Student: The target is the transcription regulator AsnC/Lrp ligand binding domain-containing protein: MAQAYVLLKVTPGYERNIVKELKDLPEVEDINELYGEWDIITKASVERIEDLDALLSEKMRKIEGVTLTSTMIVAEYKY

The starting nanobody, numbered sequentially along its chain, is: QVQLQESGGGLVQAGGSLRLSCAASGSISILTRIDWDRQAPGKQRELVATITSGGTTNYADSVKGRFTISRDNAKNTVYLQMNSLKPEDTAVYYCNADEELARYQYYPYWGQGTQVTVSS

Predicted complex (target, then binder):
């Protein structure tokens, strides 16, 4: 299992639709709109790291109005 | 920065072939993946074919064996060879791509689309 936080920049006016489409993704656990340089942060969980790449490239980045994504993979720090 | 321009669409009889081109204004070597998607009237957009920077290809089941995605780095162009065309392949075909700007930071690009119409 892998978890990641994804930051999104979006075209102004598309926020509500993007949040709605993100909520429909089964991998997405949480969504927050933000003030500042980034517009949305979401948390996603997938079984394998390869599934994360597919979620981003085939689904998240293809939502109308998404202009940039930045992914922060949750580190396993039990070492 | 990259701009994507599709070409090669048109009207073709069932069983025929077309080759779509997606020309990039910059080097396609900076794009981590390039996709062809399509959207028929009244239907959701679907992924048709993918080619990665490493040359890995993938296809939707509905087009496997009939469509081939390829790239020509010297021409900064990605092609979709469409053979054995069927009326259900009628759609607007979109070229789109991702650029990695920084580690784990991706910027999507989209072309304007090209119409493919397959007559029976």
């Amino acid at each position: 299992m892998a978890q990641a936080y994804v930051l999104l920049k979006v075209t102004p006016g598309y926020e509500r639709n993007i949040v709605k489409e993100l909520k429909d993704l089964p991998e997405v656990e949480d969504i927050n709109e933000l003030y500042g340089e980034w517009d949305i942060i979401t948390k996603a969980s997938v079984e394998r790291i390869e599934d994360l790449d597919a979620l981003l490239s085939e689904k998240m980045r293809k939502i109308e109005g998404v202009t940039l994504t930045s992914t922060m993979i949750v580190a396993e720090y039990k070492y | 920065q990259v701009q994507l321009q599709e070409s090669g669409g048109g009207l073709v009889q069932a069983g025929g072939s077309l080759r779509l081109s997606c020309a990039a204004s910059g080097s396609i070597s900076i794009l981590t993946r390039i996709d062809w998607d399509r959207q028929a009237p009244g239907k959701q957009r679907e992924l048709v074919a993918t080619i990665t920077s490493g040359g890995t290809t993938n296809y939707a089941d509905s087009v496997k064996g009939r469509f081939t995605i390829s790239r020509d780095n010297a021409k900064n162009t990605v092609y979709l060879q469409m053979n054995s065309l069927k009326p259900e392949d009628t759609a607007v075909y979109y070229c789109n791509a991702d650029e990695e700007l920084a580690r784990y930071q991706y910027y999507p690009y989209w072309g304007q689309g090209t119409q493919v119409t397959v007559s029976s």

Every structure and binding outcome here is a computer prediction rather than a measurement.

Are Q105L and P108Q, both in the binder's CDR3, likely to reinforce the interaction?

Tutor: Yes, likely reinforced, so this candidate becomes the parent. L105 adds target L68 to its packing against S70. Q108 gains a backbone hydrogen bond to target T67, plausibly because it has the amide hydrogen that proline lacks. Either replacement could be responsible.

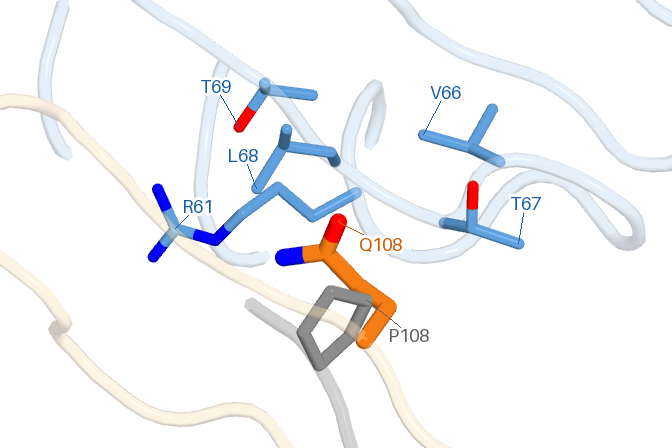
P108Q beside target R61 and V66 to T69, with the old side chain gray, the new one orange and the target blue. The close-ups each come from a single predicted structure, whose polar contacts are dashed; the discussion ignores those that don't recur across predictions.

Student: Suppose I claim that D98E, in CDR3, makes a better binder than the parent.

Tutor: The prediction agrees, and E98 is kept. It retains the salt bridge to target R61 and also packs against that residue. The longer acid may reach the arginine more comfortably.

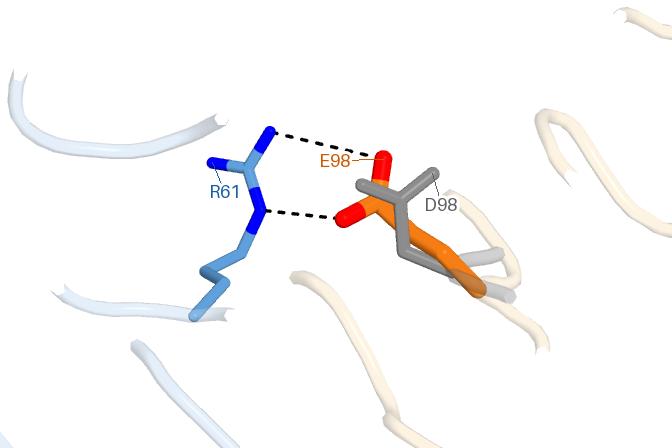
D98E with target R61.

Student: Would R33D and D35V in CDR1, together with E98D, impair recognition?

Tutor: Yes, predicted recognition suffers badly. Position 33 loses its hydrogen bond to the target's S57 backbone. Although D98 pairs with target R61 and K62, binder residues 35, D37 and N96 all lose their polar links to K62, a likely cost.

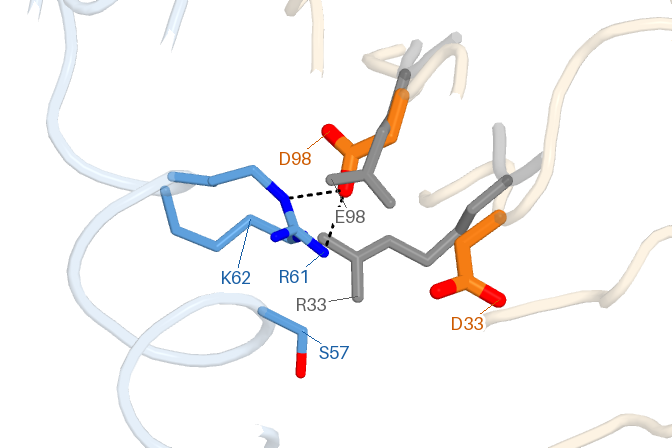
E98D and R33D with target S57, R61 and K62.

Student: After Y104I in CDR3, is binding more or less avid?

Tutor: Much less avid, the model suggests. Isoleucine keeps the backbone hydrogen bond and packing with target T71 but loses I73. A short, branched side chain apparently cannot cover what the ring does.

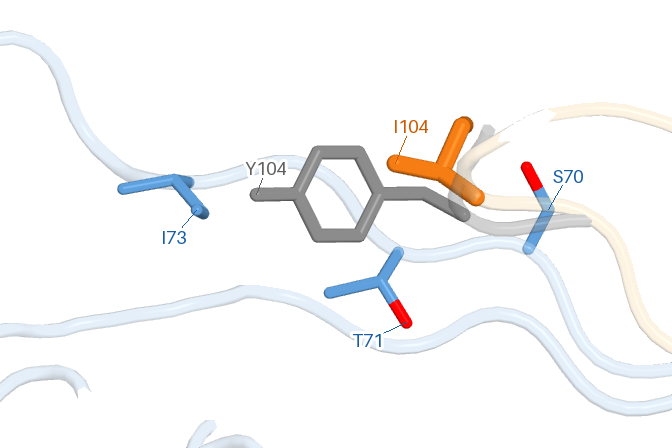
Y104I with target S70, T71 and I73.

Student: What is the expected outcome of T52I in CDR2?

Tutor: Likely comparable to the parent, which stays. Neither side chain makes steady contact with the target, so the added hydrophobicity presumably goes unused.

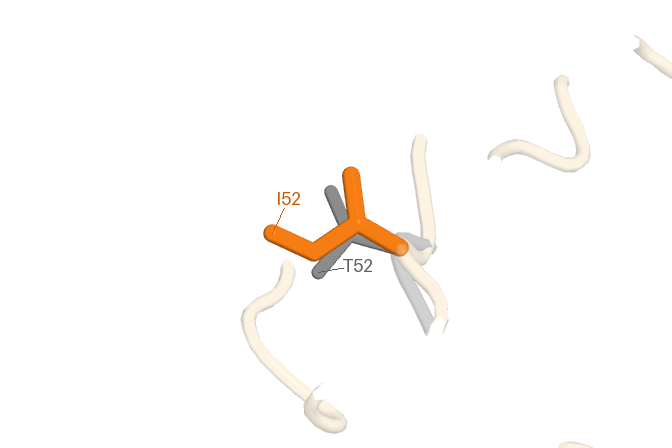
T52I, with no target residue close enough to draw.

Student: Is Y107A, in CDR3, likely to strengthen the interaction?

Tutor: Yes, likely strengthened, and A107 joins the parent. Tyrosine packs against target T67 and L68, whereas alanine only grazes them, so contacts don't explain the gain. Perhaps a small residue lets the loop settle better.

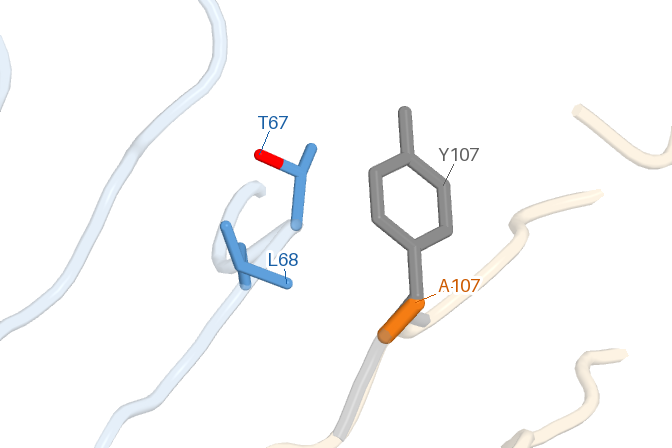
Y107A with target T67 and L68.

Student: My claim is that L101V, in CDR3, beats the parent. Do you agree?

Tutor: No, predicted binding is about equal, and L101 remains. Leucine only brushes target L68, so valine probably gives up little by losing that contact.

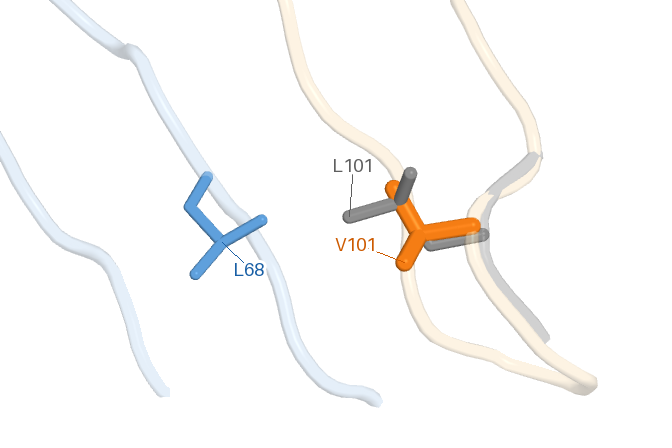
L101V with target L68.

Student: Is it true that D35Y, E98Y and Y104H would impair recognition?

Tutor: True, and severely so in the prediction. The salt bridges to target K62 and R61 disappear, and H104 misses target I73. Y35 rests against K62, but a neutral ring cannot balance its charge. These losses come together, so their shares are unknown.

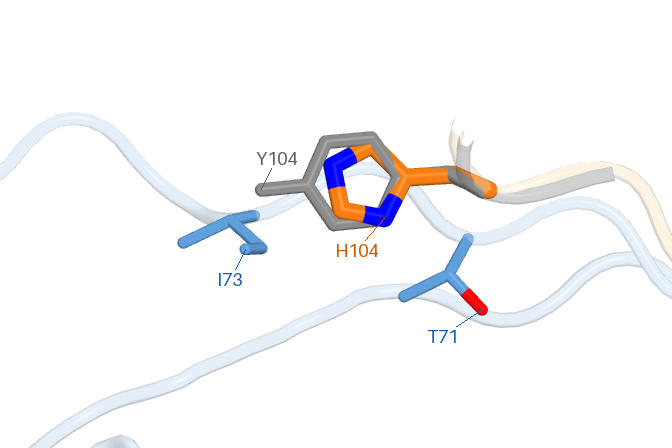
Y104H with target T71 and I73.

Student: With L101M and A107P, does the candidate bind more or less avidly?

Tutor: Far less avidly, by prediction. M101 has no steady contact, and P107 packs against target L68. Elsewhere, binder D37 and N96 let go of target K62, and R33 of S57. Proline may distort the loop, though it isn't tested alone.

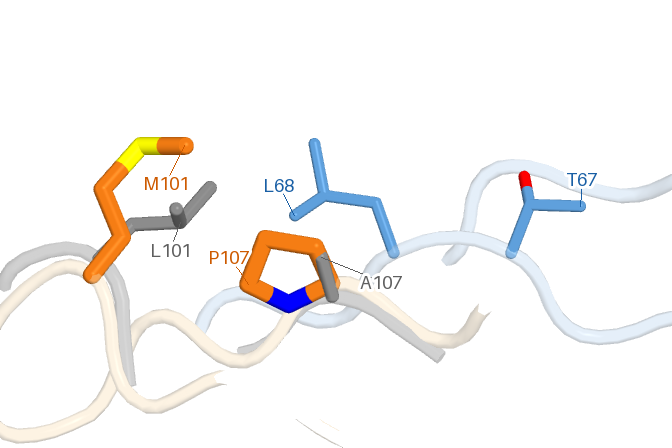
A107P and L101M with target T67 and L68.

Student: What do you expect from E100R, R103P and Q108L, all in CDR3?

Tutor: Likely improved binding, making this the new parent. Positions 100 and 103 have no steady target contact before or after. L108 keeps glutamine's packing against target R61, V66 and T67, and the backbone bond to T67. Leucine may suit that surface, or proline may steady the loop, but the contacts don't settle it.

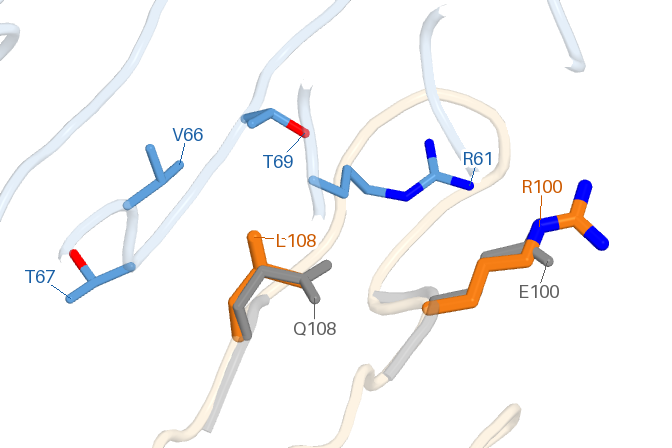
Q108L and E100R with target R61, V66, T67 and T69.

Student: Are E98D, Y104I and the CDR3 replacement Y106R likely to reinforce the interaction?

Tutor: No, likely greatly undermined. R106 keeps the backbone bond to target T69 and trades packing on R61 for a salt bridge to D53. I104 again loses target I73, and binder W110 loses I63 and V66. Since Y104I is damaging alone, the arginine's own effect is unclear.

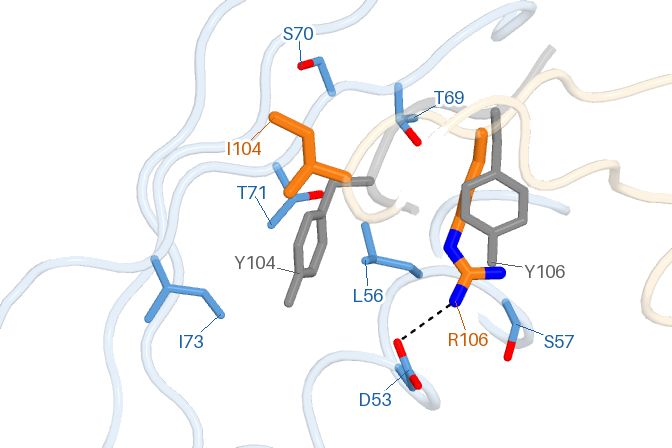
Y106R and Y104I with target D53, T69, T71 and I73.

Student: Say I claim that R33H, L105H and A107W give a better binder.

Tutor: I disagree; predicted binding is far worse. H105 gains target W38 and a hydrogen bond to S70, and W107 packs against T67 and L68. But H33 loses the bond to target S57, while binder D37 and N96 release K62. The new contacts apparently fail to compensate.

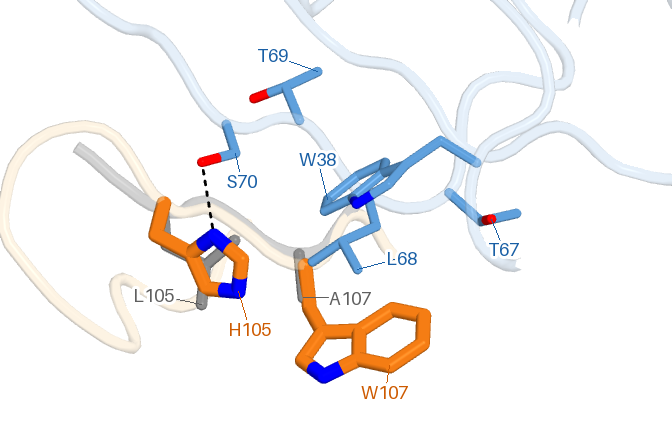
L105H and A107W with target W38 and T67 to S70.

Student: N96K and E98M, both in CDR3, would impair recognition. True?

Tutor: True, the predicted loss is large. Position 96 loses its hydrogen bond to target K62, and 98 its salt bridge to R61. Binder D35 and D37 also lose K62. Adding a positive charge while removing an acid probably suits this basic patch poorly.

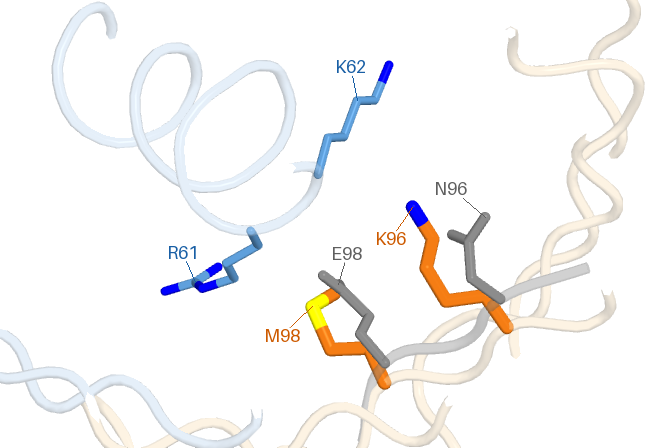
N96K and E98M with target R61 and K62.

Student: Does Y106F make binding more or less avid?

Tutor: Apparently neither; modelled binding is unchanged, and Y106 stays. Phenylalanine preserves the packing against target R61 and the backbone bond to T69, so the hydroxyl seems dispensable.

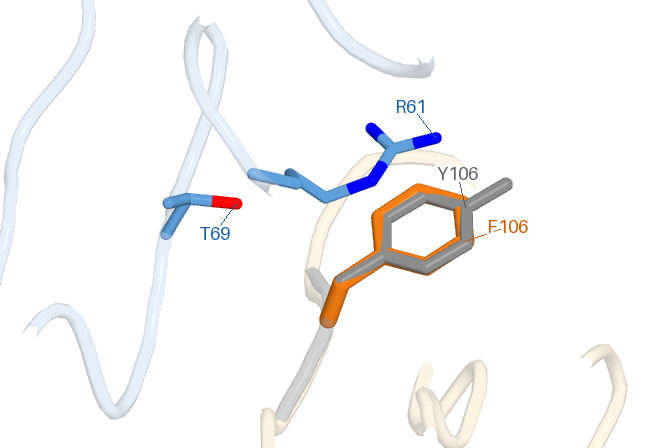
Y106F with target R61 and T69.

Student: And the expected outcome of Y104F?

Tutor: Likely comparable, so the parent keeps Y104. Phenylalanine holds the backbone bond to target T71 and, unlike isoleucine or histidine, still reaches I73. That points to the six-membered ring as the useful part.

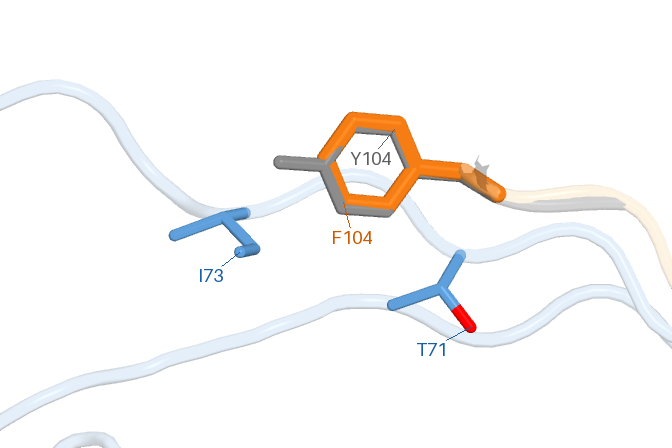
Y104F with target T71 and I73.

Student: Are E98L, L105Y and A107K likely to strengthen the interaction?

Tutor: No, likely much weakened. Y105 adds target W38, and K107 packs against L68. L98 lies against target S57 and R61 but cannot form a salt bridge. Although binder D35 picks up R61, Y106 loses it, and R33 loses its bond to S57. Removing the acid is one plausible cause.

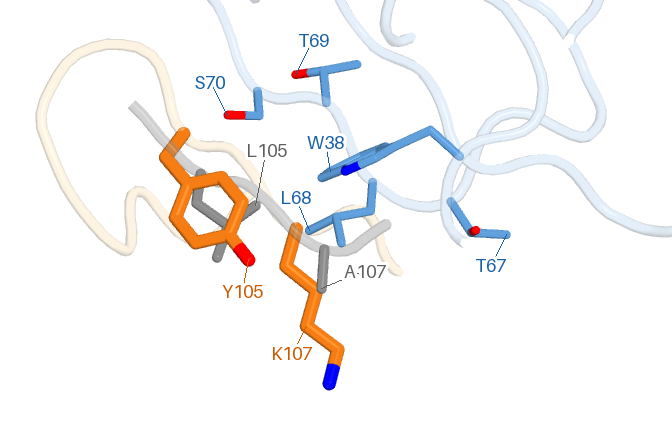
L105Y and A107K with target W38 and T67 to S70.

Student: I claim that G54S, in CDR2, binds better than the parent. Agree?

Tutor: No, it is predicted to be about equal, and G54 stays. Neither residue steadily touches the target, which fits the lack of change.

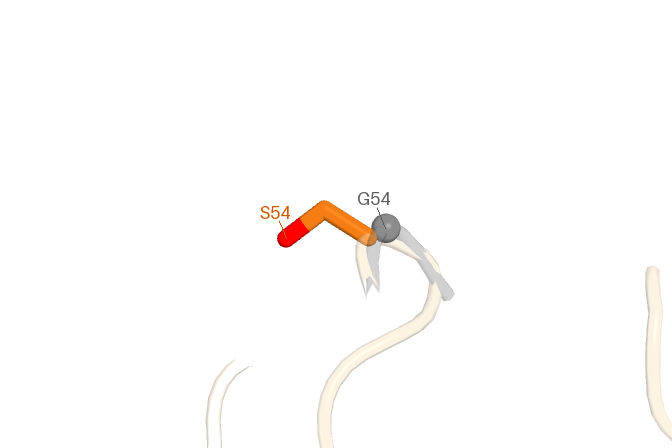
G54S, with no target residue near enough to draw.

Student: Would E98D, L105E and A107K impair recognition?

Tutor: Yes, predicted recognition declines. D98 keeps the salt bridge to target R61 and K107 packs against L68, but E105 only skims L68, T69 and S70. A charge may fit poorly where leucine packs, although the other replacements also undo earlier gains.

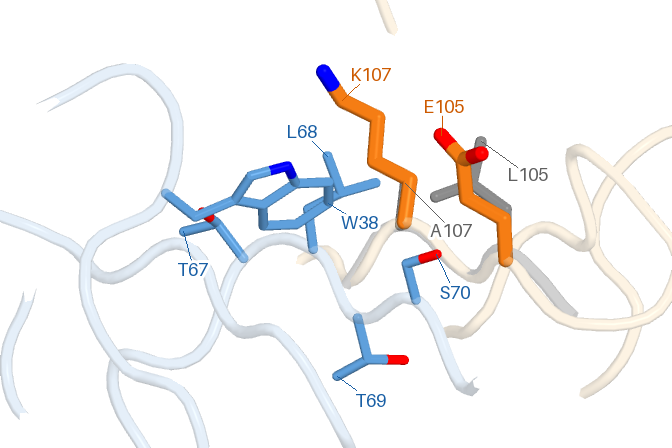
L105E and A107K with target W38 and T67 to S70.

Student: Which design is best overall?

Tutor: The parent carrying D98E, E100R, R103P, Q105L, Y107A and P108L. It is predicted to bind far better than the start, with a confidently modelled interface: QVQLQESGGGLVQAGGSLRLSCAASGSISILTRIDWDRQAPGKQRELVATITSGGTTNYADSVKGRFTISRDNAKNTVYLQMNSLKPEDTAVYYCNAEERLAPYLYALYWGQGTQVTVSS

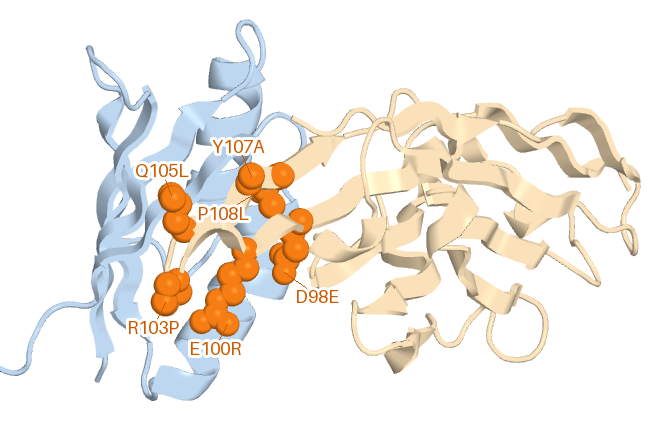
The final complex, with the target pale blue, the binder pale orange and side chains that differ from the start as orange spheres.

Student: So what does this target want from a binder?

Tutor: The predictions favor acidic and polar partners for its helical R61 and K62. Binder position 98 pairs with R61, preferably as glutamate, while D35, D37 and N96 hold K62. Nearby, binder R33 bonds to the target's S57 backbone, and the framework's R45 and W110 engage the loop around target E64.

They also favor CDR3 lying along the target's strand, with binder 104, 106 and 108 making backbone hydrogen bonds to T71, T69 and T67. Position 104 wants tyrosine or phenylalanine to reach target I73, and 106 accepts either ring. The best design has leucine at 105 and 108, though neither is tested alone, and alanine beats tyrosine at 107. The single replacements at 52, 54 and 101 make little difference.

The predictions argue against losing the ring at 104 and, from combined replacements only, against removing the acids, putting lysine at 96, charge at 105, or proline or bulk at 107. Extra contacts elsewhere do not rescue candidates that loosen the hold on target R61 and K62.